Minibinder design against a bacterial glycosyl transferase family 1 domain-containing protein

The target was a bacterial protein containing a glycosyl transferase family 1 domain, and the sequence used may be only one domain of it.

Target sequence: MVRFSIDLDPRAVHGRAGGMRAVYGLPERFFYLPNQFWSHKNHATVVEALGLLAQAGRLDALPPVVMTGRTEDARDPGLFGQVMARAKALGVQDHFRHLGLIPYADVFALNAAAHRLINPSLFEGWSTTVEEAKALGTPMILSDIPLHREQAPEATFFARSSAQALAEALVAAAAAGPRPAVDLEALDQAQTARRNAHADAFLAAVAAARTGGRT

The site was mostly helical. It comprised target Arg11, Ala12, Gly15, Arg16, Gly18 through Tyr24, and Asp106 in helices, with Gly25 and Pro103 in loops. Every structure and outcome described here was computed, not measured.

Starting binder, 90 residues: MDVVIRRFKDKEGRIRYNVVVLLPDEESRKLTSRDELADMLRKLGYDVEYGDSDGVLVVKYGDSEEEAKRVAELLKKRFGEENVEVHRVN

The binder met the site with its strands and loops. Binder Val4, Arg6, Val20 and Val89 lay against target Val23, with Val20 also reaching Ala22 and Val89 reaching Tyr24. Binder Asp2 formed a salt bridge with target Arg16, and binder Asp52 did so with target Arg21. A script chose the mutations, which always refer to binder residues. Each candidate was made from, and compared with, the best design so far, called the current lead.

1. The candidate p.Val20Ile/p.Val56Thr ranked higher than the starting design and became the current lead. On strand 2, Ile20 kept valine's contacts with target Ala22 and Val23. On strand 4, Val56 had rested on target Gly18 and Gly19, whereas Thr56 rested on Gly19 and hydrogen-bonded to its backbone. Binder Leu22 also gained contact with target Val23, and binder Ser53 with target Gly18. Glycine leaves the backbone accessible, which plausibly suited a small hydroxyl side chain, but neither mutation was tested alone.

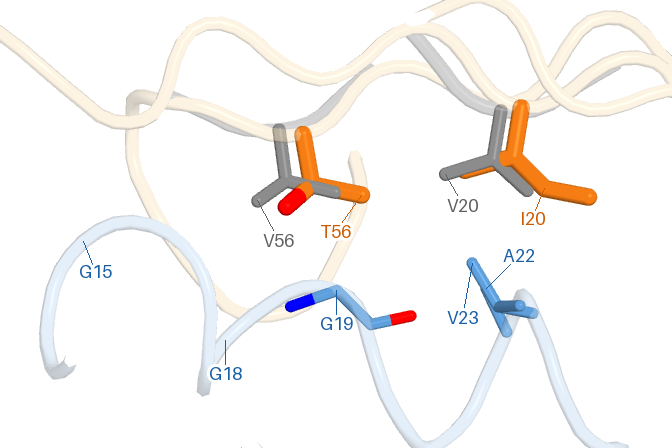
Close-up of p.Val20Ile/p.Val56Thr near target Gly18, Gly19, Ala22 and Val23, with old side chains gray, new ones orange and target residues blue. Here and below, any dashes link polar atoms that lie close in one sampled model; the discussion ignores those that don't recur across predictions.

2. With p.Leu22Glu/p.Asp52Gly, the design was predicted to bind far worse, and no reliable bound arrangement emerged. Leu22 on strand 2 had lain against target Arg16 and Val23, and the loop residue Asp52 had paired with target Arg21. Placing a charge beside a nonpolar surface or deleting the salt bridge could each have been responsible.

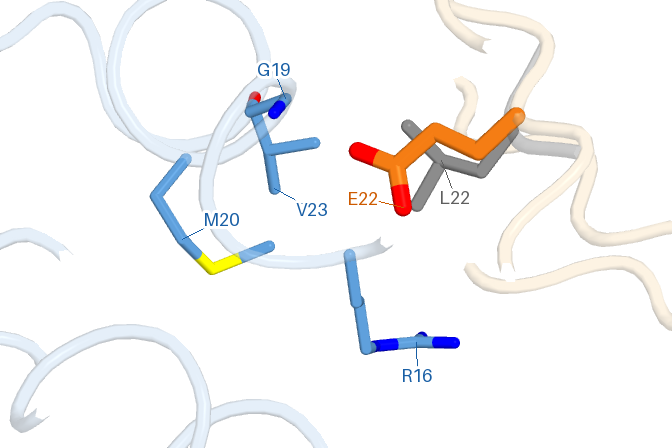
The p.Leu22Glu mutation, overlaid on the earlier design's pose, with target Arg16, Gly19, Met20 and Val23.

3. The candidate p.Ile20Leu/p.Val58Phe ranked far lower, and its position on the target was uncertain. Ile20 had covered target Ala22 and Val23, while Val58 on strand 4 had only grazed Ala22. Both mutations gave up a β-branched residue, a type that favors strands, and the phenylalanine ring may have been too large for the space.

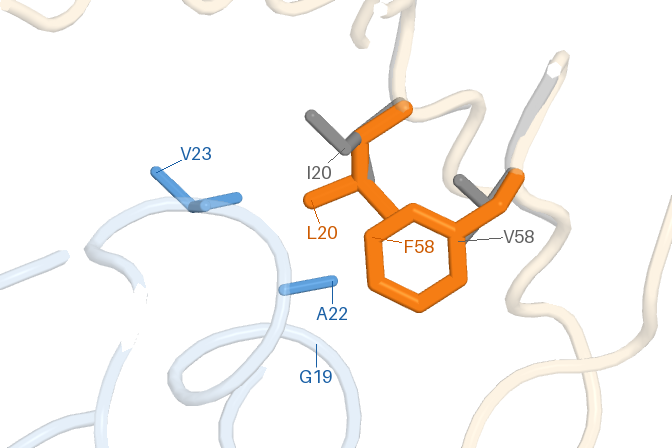
The p.Ile20Leu/p.Val58Phe mutations, overlaid on the earlier design's pose, with target Gly19, Ala22 and Val23.

4. Introducing p.Asp2Asn/p.His87Phe gave what was expected to be a much weaker binder, which could not be placed with confidence. On strand 1, asparagine lacked the charge that had paired Asp2 with target Arg16. On strand 5, His87 had sat at the fringe of target Arg16, Pro103 and Asp106, where phenylalanine offered nothing to the charged groups. Either change may have contributed.

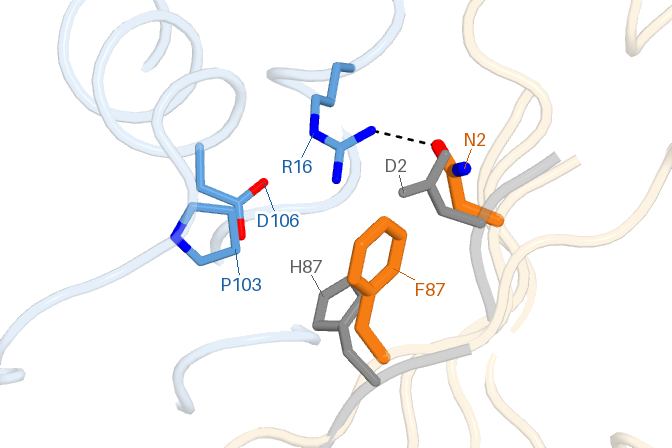
Close-up of p.Asp2Asn/p.His87Phe with target Arg16, Pro103 and Asp106.

5. The pair p.Arg6Gly/p.Asp52Asn was predicted to bind much worse, without a dependable model of the complex. Arg6 had lain against target Val23, and glycine removed that side chain while probably loosening strand 1. Asn52 preserved aspartate's shape but not the charge that attracted target Arg21. As in candidate 2, a second mutation obscured the cost of losing that bridge.

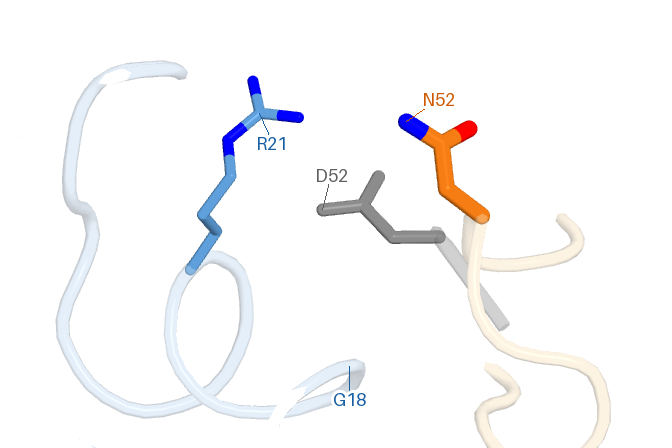
The p.Asp52Asn mutation, overlaid on the earlier design's pose, with target Gly18 and Arg21.

6. The mutation p.His87Arg ranked far higher and was carried into the current lead. Where histidine had made only marginal contact, Arg87 packed against target Pro103 and formed a salt bridge with target Asp106. Its length and positive charge apparently let it engage this edge of the site, outweighing any repulsion from nearby target Arg16. Because it came alone, the gain could be assigned to this mutation.

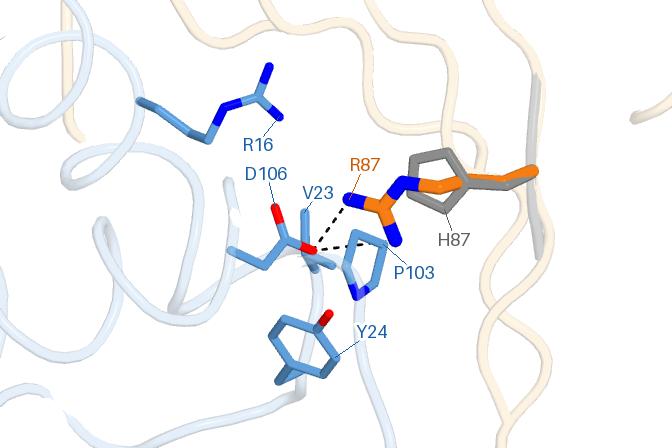
Close-up of p.His87Arg with target Arg16, Tyr24, Pro103 and Asp106.

7. The candidate p.Arg6His/p.Ile20Val was expected to be a far weaker binder. Arg6 had by then only skimmed target Ala22 through Gly25, whereas His6 packed on Val23 and hydrogen-bonded to the backbone of Ala22 and Val23. Val20 touched the same target residues as Ile20. These contacts did not explain the decline, although the smaller valine may have filled the space less well.

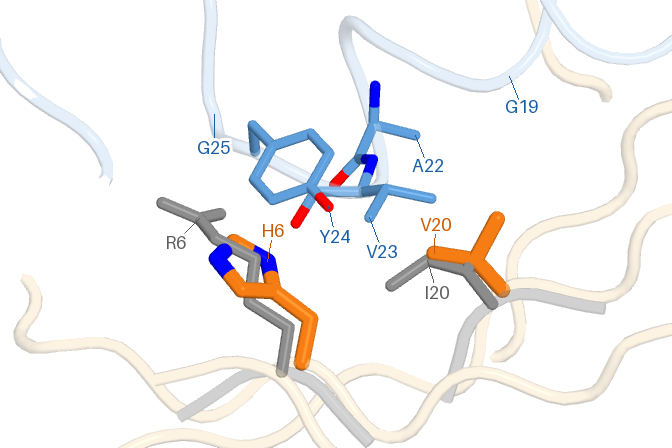
Close-up of p.Arg6His/p.Ile20Val with target Ala22, Val23, Tyr24 and Gly25.

8. With p.Asp2Ser/p.Asp52Glu, the design ranked much lower. Ser2 replaced the salt bridge to target Arg16 with a hydrogen bond, and binder Leu22 gained contact with that arginine. Glu52 kept both the packing and the salt bridge with target Arg21. The lost charge at position 2 was the more visible explanation, but the longer acid at 52 might also have fitted poorly.

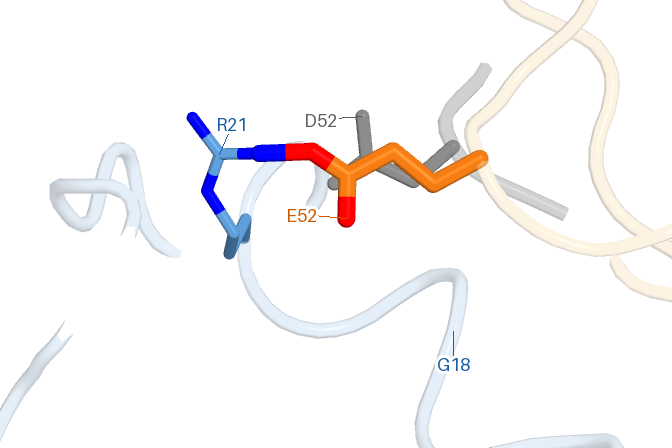
Close-up of p.Asp52Glu with target Gly18 and Arg21.

9. The combination p.Val4Phe/p.Ser53Gln was predicted to bind far worse, and no convincing bound pose was found. Val4 on strand 1 had rested on target Val23, and Ser53 in a loop on target Gly18. Both replacements were considerably larger, so either could have kept the binder from lying close to the helix.

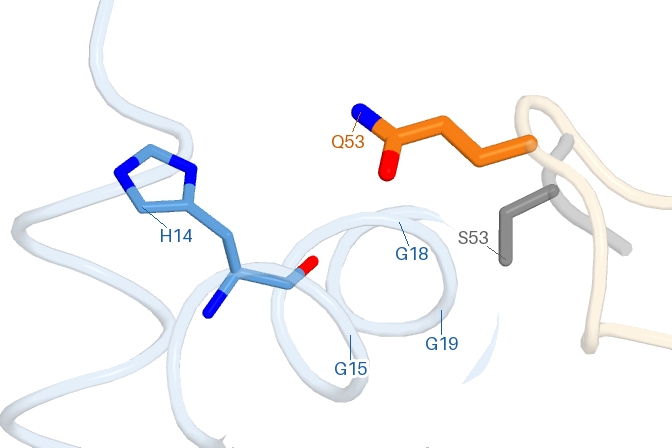
Close-up of p.Ser53Gln with target His14, Gly15, Gly18 and Gly19.

10. The mutation p.Gly62Lys ranked about level with the current lead and was not kept. Neither glycine nor lysine at this strand 4 position made lasting contact with the target, consistent with the added charge having little effect.

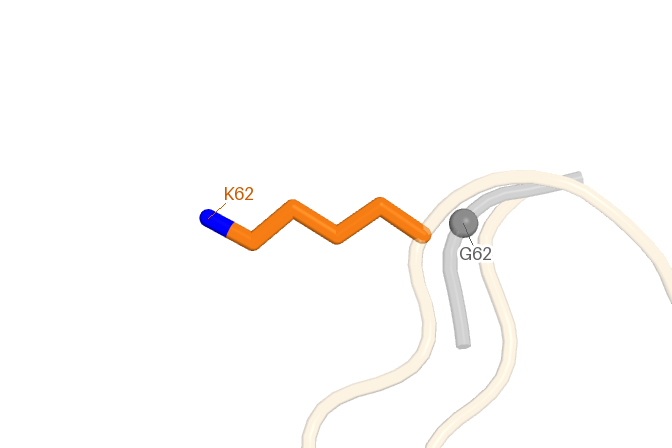
Close-up of p.Gly62Lys, with no target residue near enough to be drawn.

11. For p.Val58Ala/p.Arg87Phe, much weaker binding was expected, and the placement of the binder became unreliable. Phenylalanine could not reproduce the salt bridge between Arg87 and target Asp106, which was the likely main cost given candidate 6. Val58 had only brushed target Ala22, though shrinking it may also have mattered.

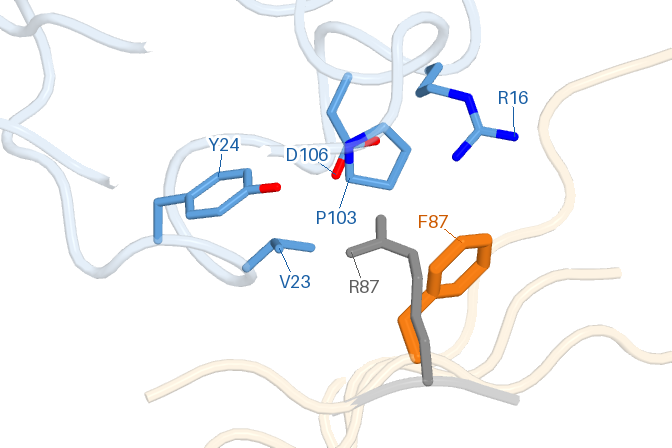
The p.Arg87Phe mutation, overlaid on the earlier design's pose, with target Arg16, Pro103 and Asp106.

12. The candidate p.Val4Ile/p.Val58Ile was predicted to bind about as well as the current lead, which stayed in place. Ile4 kept the contact with target Val23, and Ile58 turned a glancing touch on target Ala22 into packing. Slightly larger β-branched side chains thus seemed to be accommodated, without a net benefit.

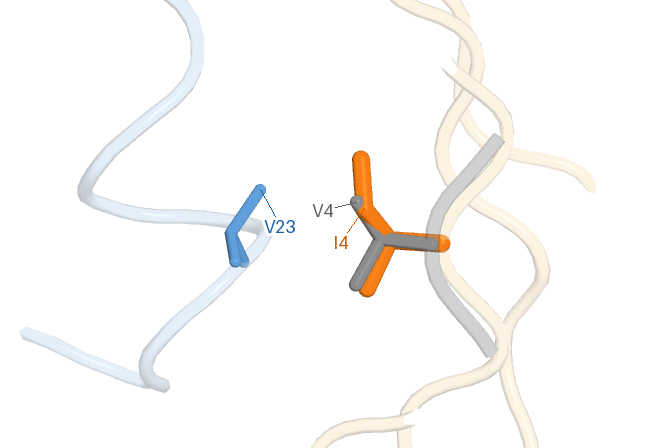
Close-up of p.Val4Ile with target Val23.

13. Making p.Pro24Asp left the ranking essentially unchanged, and it was not adopted. Like the proline in this loop, Asp24 lay against target Arg16, and it added a salt bridge. That arginine already had binder Asp2 as a partner, so another acid may have added little, or losing proline's rigidity may have offset the gain.

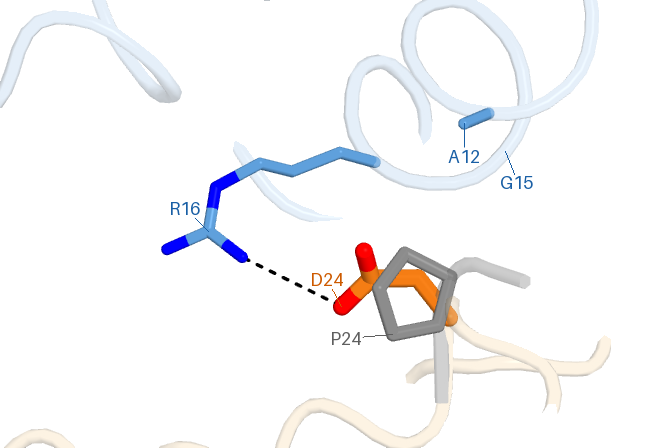
Close-up of p.Pro24Asp with target Ala12, Gly15 and Arg16.

14. With p.Lys9Glu, predicted binding was much the same, and the current lead was retained. This strand 1 position had no consistent target contact before or after, which probably explained why reversing its charge mattered so little.

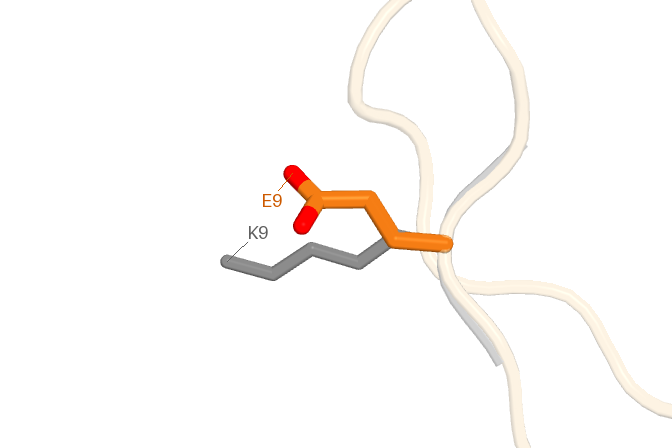
Close-up of p.Lys9Glu, with no target residue near enough to be drawn.

15. The candidate p.Asp25Met/p.Thr56Ser ranked far lower. In the loop, Met25 merely grazed target Ala12, as aspartate had. Ser56 lost threonine's packing on target Gly19 and moved its hydrogen bond to the Gly18 backbone. Binder Asp52 and Ser53 also gained hydrogen bonds, to the backbone of target Gly18 and Gly15 respectively. Threonine's methyl group may have helped seat the strand, though removing an acid from near an arginine-rich surface could also have hurt.

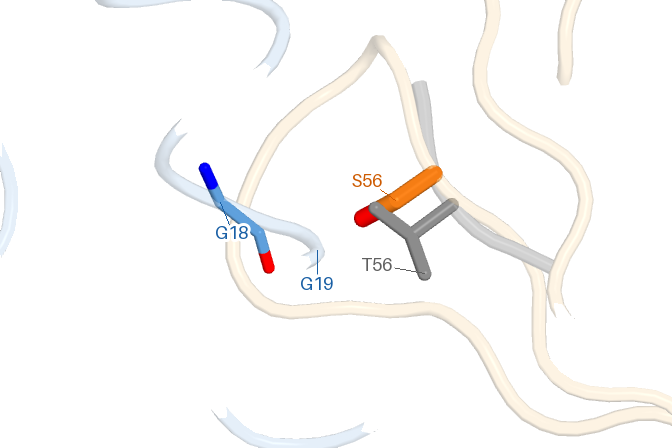
Close-up of p.Thr56Ser with target Gly18 and Gly19.

16. The pair p.Ser28Thr/p.Tyr61Ile was expected to give a stronger binder, and this candidate became the current lead. Neither position 28 in helix 1 nor position 61 on strand 4 held contact with the target, before or after. The interface therefore did not explain the gain, which may have come indirectly through the binder's own fold.

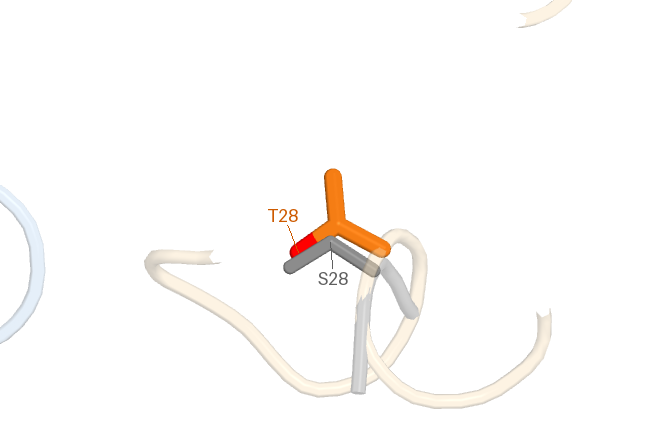
Close-up of p.Ser28Thr, with no target residue near enough to be drawn.

17. With p.Ile20Trp/p.Thr56His, the design was predicted to bind far worse and had no well-defined pose. Ile20 had fitted against target Ala22 and Val23, and Thr56 against the Gly19 backbone. Rings at these closely packed positions probably crowded the helix, and histidine lacked threonine's hydroxyl.

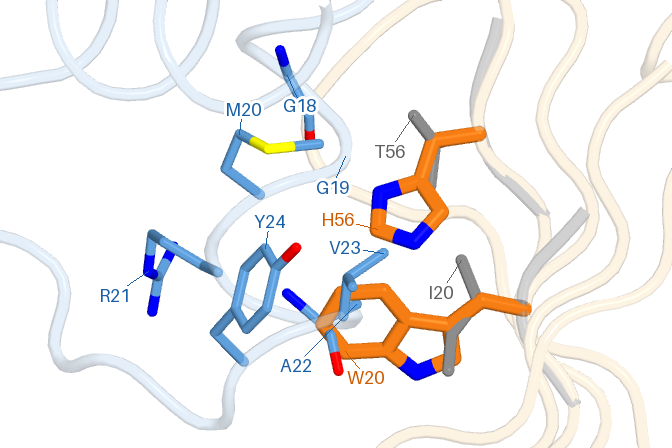
The p.Ile20Trp/p.Thr56His mutations, overlaid on the earlier design's pose, with target Gly18, Gly19, Ala22 and Val23.

The best design overall was candidate 16, carrying p.Val20Ile/p.Ser28Thr/p.Val56Thr/p.Tyr61Ile/p.His87Arg. It ranked far higher than the start, and its interface was predicted with confidence.

Final binder: MDVVIRRFKDKEGRIRYNVIVLLPDEETRKLTSRDELADMLRKLGYDVEYGDSDGTLVVKIGDSEEEAKRVAELLKKRFGEENVEVRRVN

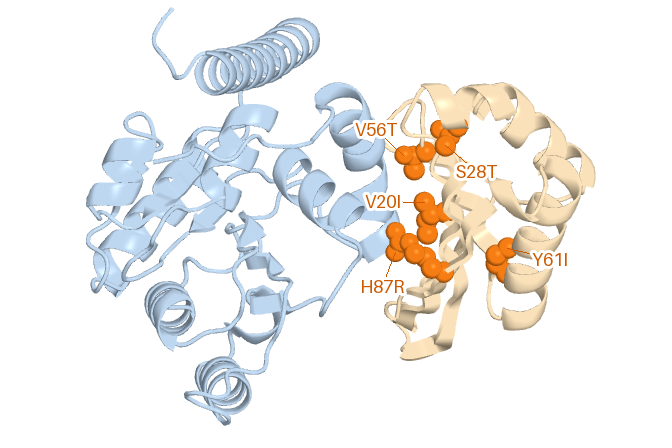
The whole final complex, with the target pale blue, the binder pale orange and side chains that differ from the start shown as orange spheres.

The predictions favored a close-fitting nonpolar center with complementary charges around it. Binder Val4, Ile20, Leu22 and Val89 covered target Ala22, Val23 and Tyr24, and isoleucine was tolerated at binder positions 4 and 58. Small polar residues, binder Ser53 and Thr56, faced target Gly18 and Gly19, with threonine supplying both packing and a backbone hydrogen bond. Binder Pro24 and Asp25 rested on target Arg16 and Ala12 respectively. The favored charge pairs were binder Asp2 with target Arg16, binder Asp52 with target Arg21, and binder Arg87 with target Asp106, the last being the only improvement isolated to one mutation.

The predictions argued against bulky side chains at binder positions 4, 20, 53, 56 and 58, a charge at 22, and loss of the charges at 2, 52 or 87. Replacing Arg6 also went with poor outcomes. All these warnings came from paired mutations, so they were less certain for any single position. Extra hydrogen bonds or another acid beside target Arg16 did not guarantee a gain, and the modelled site favored compact side chains along its helix, with one acid for each of Arg16 and Arg21 and an arginine reaching Asp106.